The binder covered a surface made of a short strand and adjoining helices on a type II toxin-antitoxin system RelE/ParE family toxin from Holophagaceae. The binder was a nanobody of 122 residues, and both chains are numbered sequentially, without an antibody numbering scheme.

Target sequence: MATLKILFTDRALREMREILGFIAQDNPGAASDLAEQIMKSLDNKARFPKSGRRIPEAPDHPARELILPPCRIFYSMNEKALHVLGLIRSEQQFLLSRLGH

Starting design: QVQLVETGGGLVQAGGSLRLSCAASGNFFLIFSMGWYRQAPGKQRELVAAIIGSRRIDYADSVQGRFTISRDNAKNAVYLQMNSLTPEDTAVYFCNARVLVLGIEPSYLDYWGQGTQVTVSS

Predicted starting complex, target first:
């Protein structure tokens, strides 16, 4: 199985920076651990992109989610790439607009 | 761009101790790991000790029990306490930092210091 390239949208980059930056204020090492976990989990989805479940709040949307506490990570894929669409903390309200464009 | 400044090298007699320091400065989002590598003449650069993430510490087998790595997150600094030194520890010691760079394709970049000479005499 081919491994898809992982690409982040501008929203996903901003959200990742916000989550990791907040943690890093008090514990830079924990922020580094979470960043590693995020990238490893995305690498797994880049190999097996259909293994993520549909988003419960938007089951008809083609995007999928990856649960990696404290984060929910949203992604879509085509034949060339896995697109990371957004990242939220698990307690944040899901908004369909995060699945973007 | 990350800059690494090493201090603390020098000449010491066998059985002695040295403490190396390395501080990172510059524009970066997140340092993933910091550590020390060394290179003796005619040899490849090898890992000595590294701190990865919050708690993982890796030591080369040859320094386990004699060297201790520690870090100061407020200063983005890493330290290597080297005890019970032997002539086989003679090398240039390099500080390394692996940094997460955020972009459309996130990546890790390695930065290296210029090195500090450690010489252990008989």
């Amino acid at each position: 199985m081919a491994t898809l390239k992982i690409l982040f949208t501008d929203r996903a980059l901003r959200e990742m920076r916000e989550i990791l930056g907040f943690i890093a204020q008090d514990n830079p090492g924990a922020a580094s651990d979470l960043a590693e976990q995020i990238m490893k989990s995305l690498d797994n989805k880049a190999r097996f992109p259909k293994s993520g479940r549909r988003i419960p709040e938007a089951p008809d949307h083609p995007a999928r989610e990856l649960i990696l506490p404290p984060c929910r990570i949203f992604y879509s894929m085509n034949e060339k790439a896995l697109h990371v669409l957004g990242l939220i903390r698990s307690e944040q309200q899901f908004l369909l607009s995060r699945l973007g464009h | 761009q990350v800059q690494l400044v090493e201090t603390g090298g020098g000449l010491v007699q066998a059985g002695g101790s040295l403490r190396l320091s390395c501080a990172a400065s510059g524009n970066f989002f997140l340092i993933f790991s910091m550590g020390w590598y060394r290179q003796a003449p005619g040899k490849q650069r090898e890992l000595v000790a590294a701190i990865i993430g919050s708690r993982r510490i890796d030591y080369a087998d040859s320094v386990q029990g004699r060297f201790t790595i520690s870090r100061d997150n407020a200063k983005n600094a890493v330290y290597l306490q080297m005890n019970s030194l032997t002539p086989e520890d003679t090398a240039v010691y390099f500080c390394n930092a692996r940094v997460l760079v955020l972009g459309i394709e996130p990546s890790y970049l390695d930065y290296w210091g210029q090195g500090t000479q450690v010489t252990v005499s008989s």

On the target, the strand presented K5, L7 and F8, while the helices presented a stretch from D10 to A24 and another from P28 to M39. The nanobody's CDR3 loop lay along the strand and reached M16, R17 and M39. CDR1 rested against R17, L20, A31, S32 and E36, and CDR2 met G29 and D33.

All structures and binding changes described here were computed, and none was measured in the laboratory. Each candidate was made from, and compared with, the working design, meaning the best obtained up to that point.

## Candidate 1: G103T

The G103T variant was predicted to bind more strongly and became the working design. In CDR3, glycine had only brushed target F8 and L13, and threonine added just a glancing contact with R17. Elsewhere, binder R56 gained a salt bridge to target E36, while binder S54 lost a backbone hydrogen bond to target G29. The local contacts explained little, although the branched threonine may have stiffened the loop.

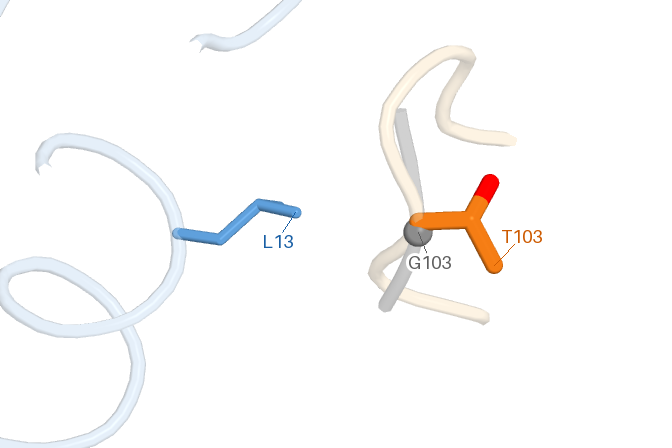
G103T beside target L13, with the old side chain in gray, the new one in orange and target residues in blue. These views use one predicted model apiece and draw its polar contacts as dashes; the description keeps to bonds found in a majority of the models.

## Candidate 2: L102Q+I104W

For L102Q+I104W, the model indicated severely impaired binding, and the pair was discarded. In CDR3, L102 had packed against target M16 and R17, with a backbone hydrogen bond to the latter. Binder I104 had rested on target L7 and paired its backbone with F8. The variant could not be placed reliably, so the polar glutamine and the bulky tryptophan both remained possible causes.

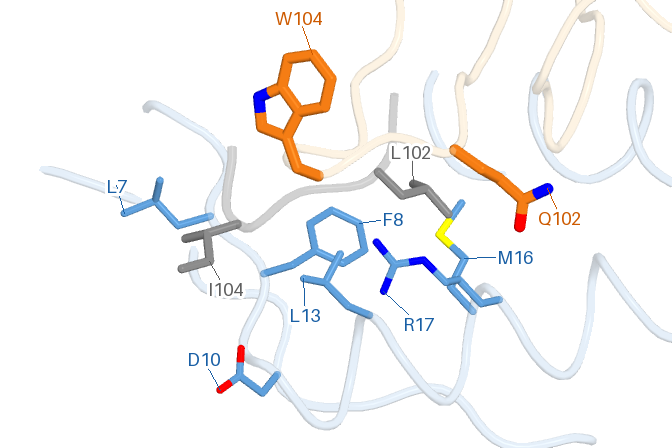
L102Q+I104W laid onto the earlier pose, near target L7, F8, M16 and R17.

## Candidate 3: L102P+I104L

With L102P+I104L, predicted binding suffered heavily, and the working design stood. The same CDR3 contacts were at stake, and again no dependable binding geometry emerged. Exchanging isoleucine for leucine is chemically mild, whereas proline restricts the backbone and removes its amide hydrogen. Proline was therefore a plausible cause, but the mutations were not separated.

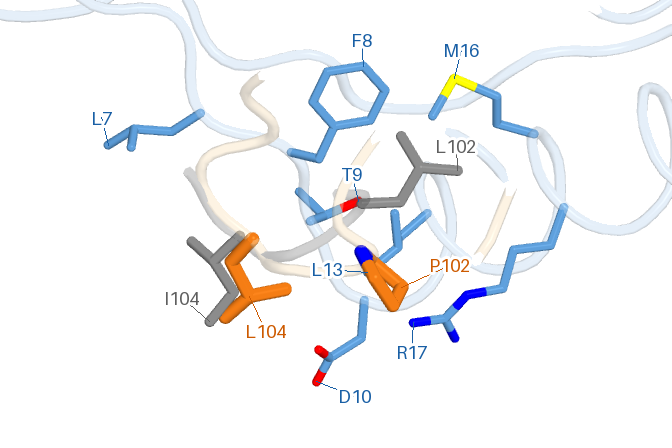
L102P+I104L near target L7, F8, M16 and R17.

## Candidate 4: I31H+E105M

The I31H+E105M variant's modelled engagement with the target faded sharply, and it was rejected. I31 in CDR1 had made a backbone hydrogen bond to target S32, and E105 in CDR3 had lain against target K5 and L7. Methionine removed a negative charge beside that lysine, while histidine put a polar ring in place of an aliphatic group. Without a trustworthy pose, neither explanation could be checked.

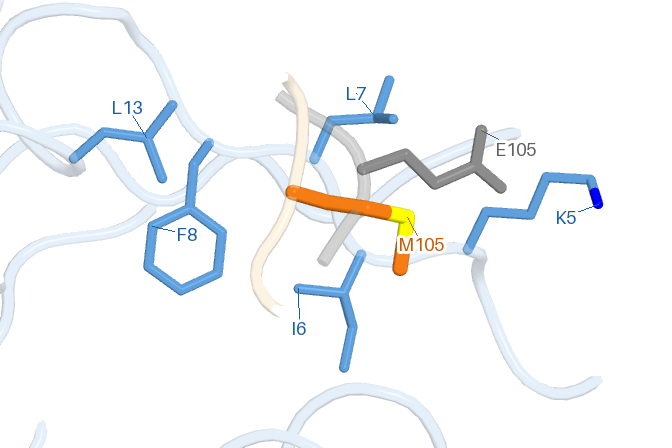
E105M beside target K5, I6, L7 and F8.

## Candidate 5: G53L+L100V

The model estimated that G53L+L100V greatly diminished binding, so neither mutation was kept. G53 in CDR2 had skimmed target G29, S32 and D33, whereas leucine packed against S32 and A35. In CDR3, L100 had lightly touched target M16 and A35, whereas valine rested on F8.

These firmer contacts came with a shifted pose, in which binder L30, I31 and S54 lost contacts with target A31, S32 and G29, respectively. A side chain added where glycine had sat close to the helix may have displaced the binder, though L100V could also have contributed.

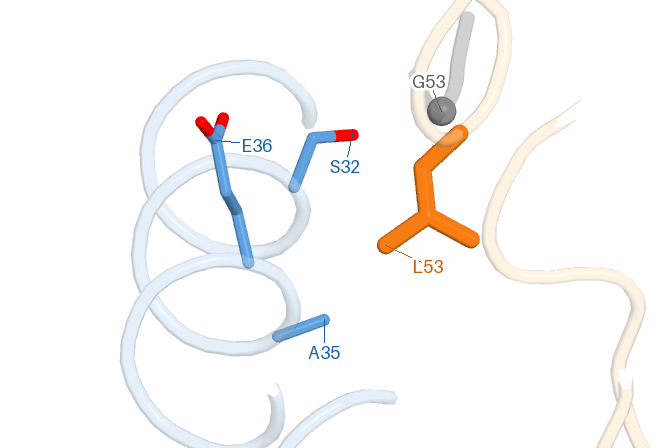
G53L near target S32, A35 and E36, with the old binder laid onto the new pose.

## Candidate 6: F29Q+L30P

The F29Q+L30P variant was predicted to bind far less strongly and was set aside. In CDR1, F29 had covered target R17 and L20, and L30 had packed against target A31 and S32. The model found no convincing placement for the variant. Losing the aromatic surface, distorting the loop with proline, or both could have been responsible.

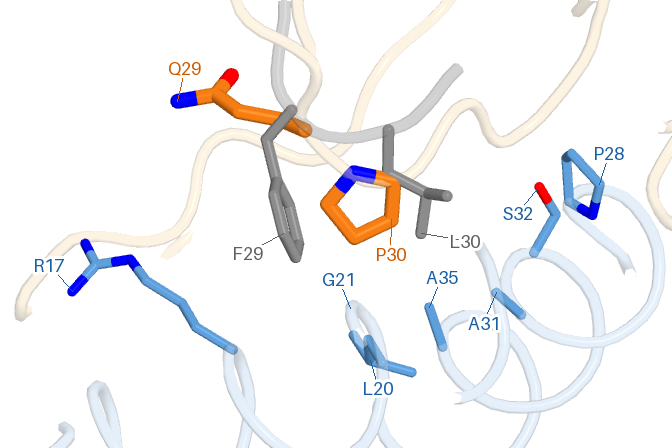
F29Q+L30P near target R17, L20, A31 and S32.

## Candidate 7: I104R

For I104R, the model indicated essentially unaltered binding, and the mutation was not adopted at this stage. Arginine preserved the CDR3 backbone pairing with target F8 and traded isoleucine's packing on L7 for a salt bridge to D10. Binder R56 meanwhile lost its salt bridge to target E36. The gains and losses may have roughly cancelled.

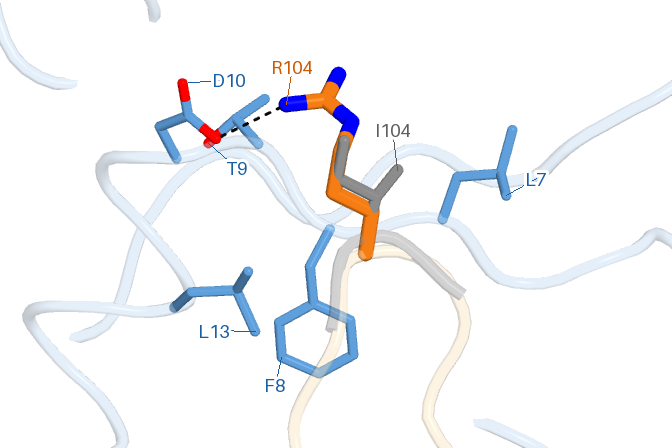
I104R beside target L7, F8 and D10.

## Candidate 8: L102Y

With L102Y, predicted binding suffered greatly, and leucine was retained. The position that had packed against target M16 and R17 now carried a larger, rigid ring with a polar hydroxyl, and the complex could no longer be modelled with confidence. Because this mutation stood alone, it showed that the working design was sensitive at position 102, perhaps because leucine's shape suited those long target side chains.

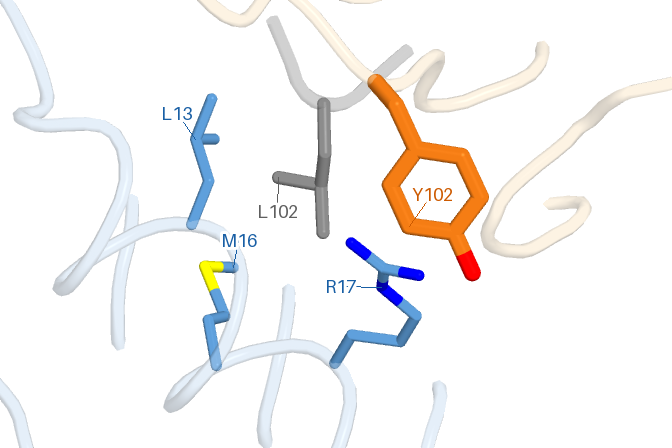
L102Y beside target L13, M16 and R17.

## Candidate 9: F28I+Y108F

The F28I+Y108F variant's modelled engagement with the target intensified, and it became the working design. Position 28 in CDR1 made no persistent target contact with either side chain. In CDR3, Y108 had only grazed target M39, but phenylalanine packed against A35, E36 and M39. Removing the hydroxyl may have let the ring settle on this largely nonpolar patch, although neither mutation was tested alone.

Elsewhere, binder F32 gained packing on target S32, and framework N73 on target P28. Binder R56 lost its salt bridge to target E36, and binder L102 its backbone hydrogen bond to target R17, suggesting that neither interaction was essential.

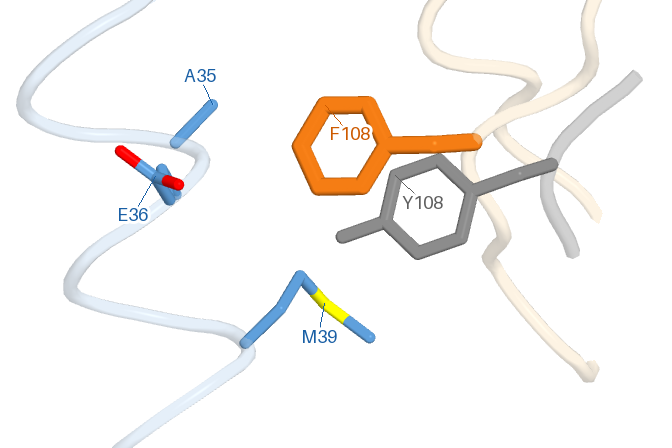
Y108F beside target A35, E36 and M39.

## Candidate 10: L102N

The model estimated that L102N drastically diminished binding, and it was rejected. Leucine had still been packing against target M16 and R17, whereas the asparagine variant had no reliable pose. The two side chains are similar in size, so the loss suggested that this site needed nonpolar surface against the methionine and the hydrocarbon portion of the arginine.

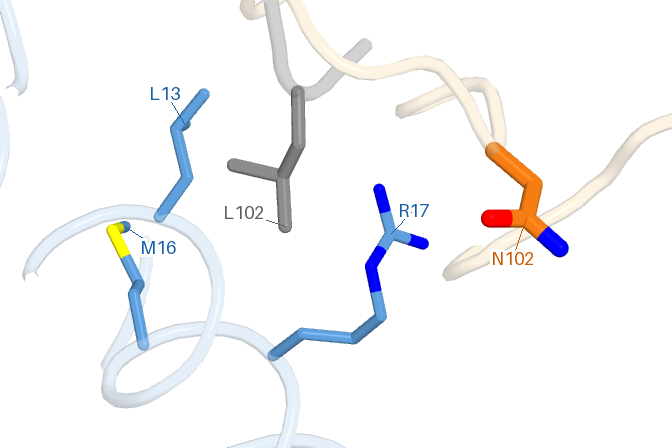
L102N laid onto the earlier pose, beside target L13, M16 and R17.

## Candidate 11: I104F

The I104F variant was predicted to bind about as strongly as the working design and was not carried forward. Isoleucine's only steady contact by then was its backbone pairing with target F8. Phenylalanine kept this and added packing on L7, without evident benefit. Together with I104R, this suggested that the position contributed mainly through its backbone.

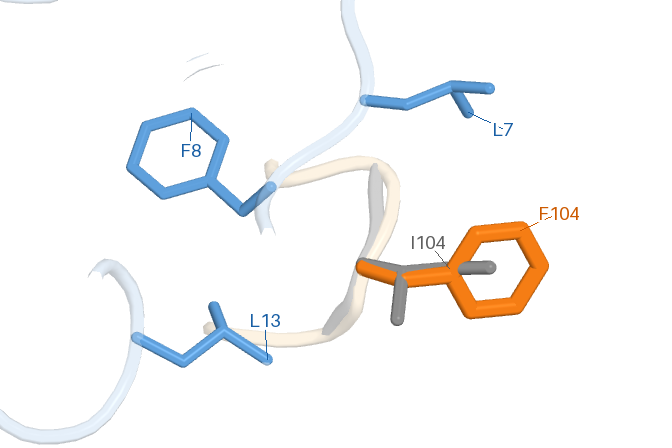
I104F beside target L7, F8 and L13.

## Candidate 12: F32N+I104R

For F32N+I104R, the model indicated improved binding, and both mutations entered the working design. In CDR1, binder F32 had packed against target S32 and E36, whereas asparagine formed backbone and side-chain hydrogen bonds with S32. In CDR3, arginine again kept the backbone pairing with target F8 and added a salt bridge to D10.

Each new side chain thus met a chemically suitable polar partner. I104R alone had been neutral, but in an earlier design, and F32N was never tested alone, so the gain could be assigned only to the pair.

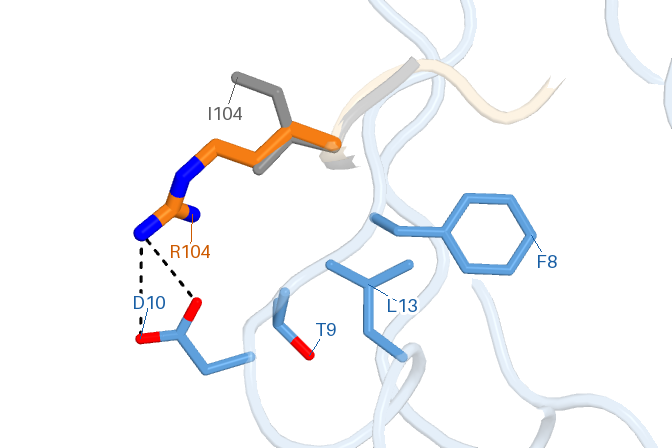
I104R near target F8, T9, D10 and L13.

## Candidate 13: F29H+L30I

With F29H+L30I, predicted binding suffered badly, and the pair was dropped. Binder F29 had spread over target R17, L20 and G21, but histidine made only faint contact with R17. At position 30, isoleucine kept leucine's packing on target S32 and exchanged A31 for L20.

Binder N32 switched its hydrogen bonding from target S32 to E36, and binder E105 lost a salt bridge to target K5. Binder I31 gained a backbone hydrogen bond to target S32, and binder L100 gained packing on target M39. These additions apparently did not compensate, perhaps because the smaller, more polar ring covered the helix poorly.

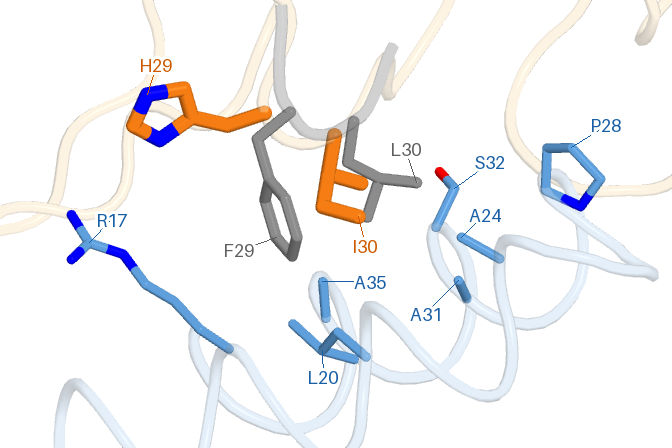
F29H+L30I near target R17, L20, A31 and S32.

## Candidate 14: F29N+L102Y

The F29N+L102Y variant's modelled engagement with the target faded, leaving the working design in place. Like histidine, asparagine at position 29 gave up the packing on target R17, L20 and G21 for a light touch on R17. Tyrosine at 102 kept leucine's contacts with target M16 and R17 and extended to L20, while binder P106 gained packing on M16.

Tyrosine could therefore be accommodated in this setting, possibly using room vacated by F29. The contacts did not establish why the pair cost less than L102Y alone had in an earlier design.

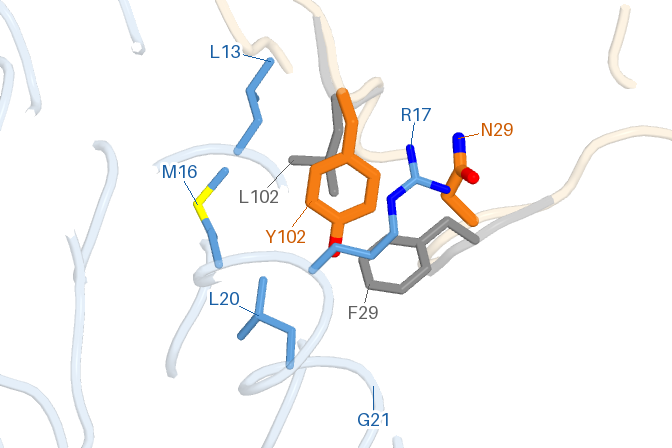
F29N+L102Y near target M16, R17, L20 and G21.

## Candidate 15: S54P

The model estimated that S54P diminished binding, and serine was kept. In CDR2, S54 had packed against target G29 and made backbone and side-chain hydrogen bonds to D33. Proline packed against both residues but had neither an amide hydrogen nor a hydroxyl to offer the aspartate, which probably explained the decline. Binder N32 also lost its backbone hydrogen bond to target S32.

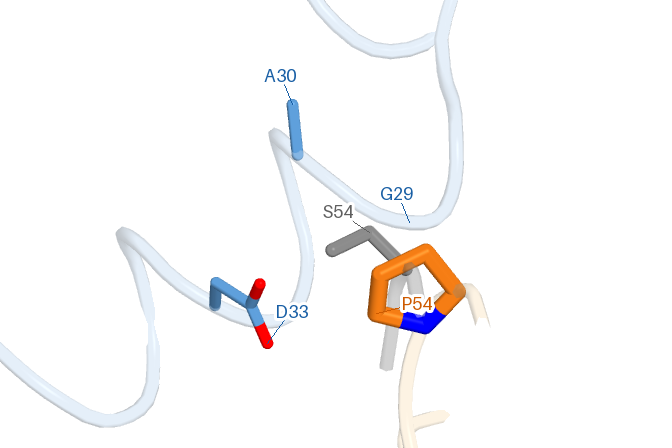
S54P beside target G29, A30 and D33.

## Candidate 16: V101E

The V101E variant was predicted to bind about as strongly as the working design, which was left unchanged. Neither valine nor glutamate at this CDR3 position held a lasting contact with the target. The new charge was presumably tolerated because it lay away from the interface, despite being next to the sensitive L102.

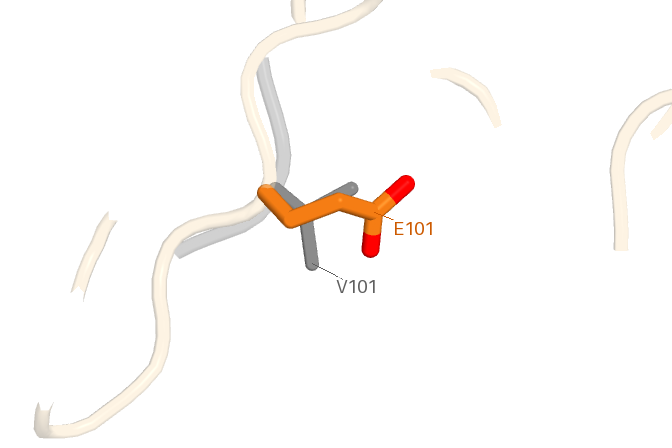
V101E, with no target residue close enough to be drawn.

## Candidate 17: R104D+P106L

For R104D+P106L, the model indicated strongly impaired binding, and neither mutation was retained. Aspartate kept the CDR3 backbone pairing with target F8 but lost the salt bridge to D10, bringing a like charge near that residue. Leucine at 106 packed against target F8 and M39, as proline had. Binder F108 lost its packing on target A35 and binder N32 its backbone hydrogen bond to target S32, while binder L30 gained contact with target P28.

Isoleucine and phenylalanine had served at 104 without a salt bridge, so its absence alone seemed an insufficient explanation. Charge repulsion, loss of proline's rigidity, or both may have contributed.

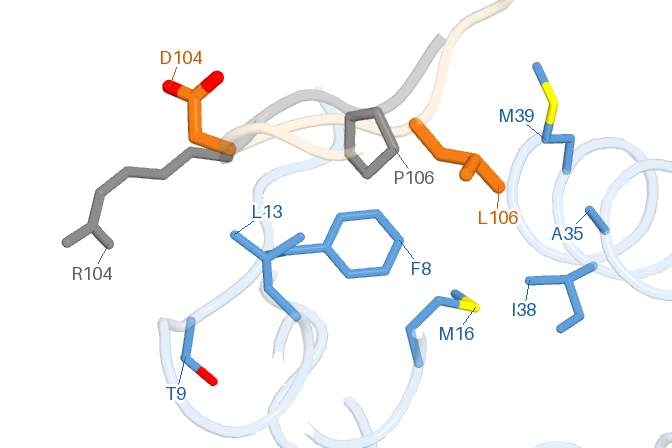
R104D+P106L near target F8, T9, L13 and M39.

## Candidate 18: S54Y

With S54Y, predicted binding suffered, and the mutation was rejected. Tyrosine packed against target P28, G29 and S32 but lost serine's hydrogen bonds to D33. As with proline, broader packing apparently could not replace a small hydrogen-bond donor positioned at the aspartate.

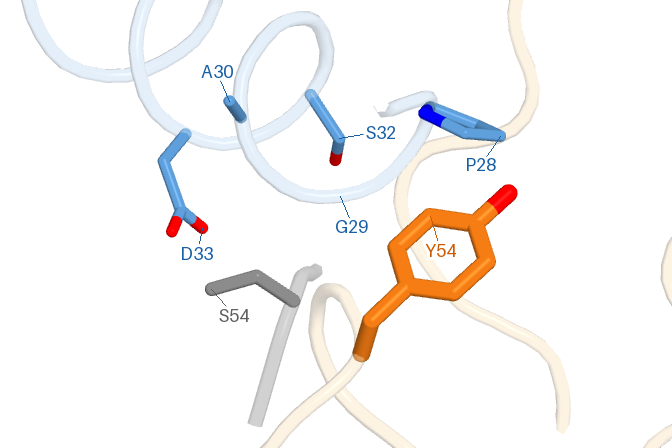
S54Y beside target P28, G29, S32 and D33.

## The final design and the target's preferences

The best design overall was candidate 12, which carried F28I+F32N+G103T+I104R+Y108F. It was predicted to bind far better than the starting design, although its modelled interface was only moderately confident.

Final design: QVQLVETGGGLVQAGGSLRLSCAASGNIFLINSMGWYRQAPGKQRELVAAIIGSRRIDYADSVQGRFTISRDNAKNAVYLQMNSLTPEDTAVYFCNARVLVLTREPSFLDYWGQGTQVTVSS

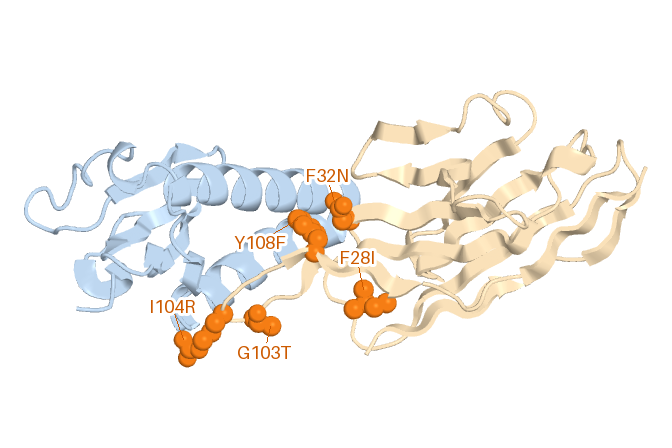
The final complex, with the target in pale blue, the binder in pale orange and side chains that differ from the start as orange spheres.

The predictions favored nonpolar cover for the target helix bearing M16, R17, L20 and G21, supplied by binder L102 and F29. Every candidate that altered either position fared worse, though F29 was only ever changed alongside another residue. On the neighboring helix, they favored a small hydrogen-bond donor, binder S54, at target D33. The best design also placed L30 against target A31 and S32, N32 within hydrogen-bonding reach of S32, and F108 over target A35, E36 and M39, but support for these came only from paired mutations.

Along the target strand, the predictions favored backbone pairing between binder position 104 and F8, with isoleucine, phenylalanine or arginine all acceptable and arginine able to reach D10. This pairing was flanked by binder T103, preferred to glycine, by E105 opposite target K5 and by P106 against target F8 and M39.

The clearest changes to avoid were asparagine or tyrosine at binder position 102 and replacements of S54 that sacrificed its hydrogen bonds. With less certainty, the predictions also disfavored polar residues at 29, bulk at 53, an acid at 104 and new prolines in the contacting loops. Additional packing generally brought no predicted benefit when it displaced the interactions already holding the binder in place.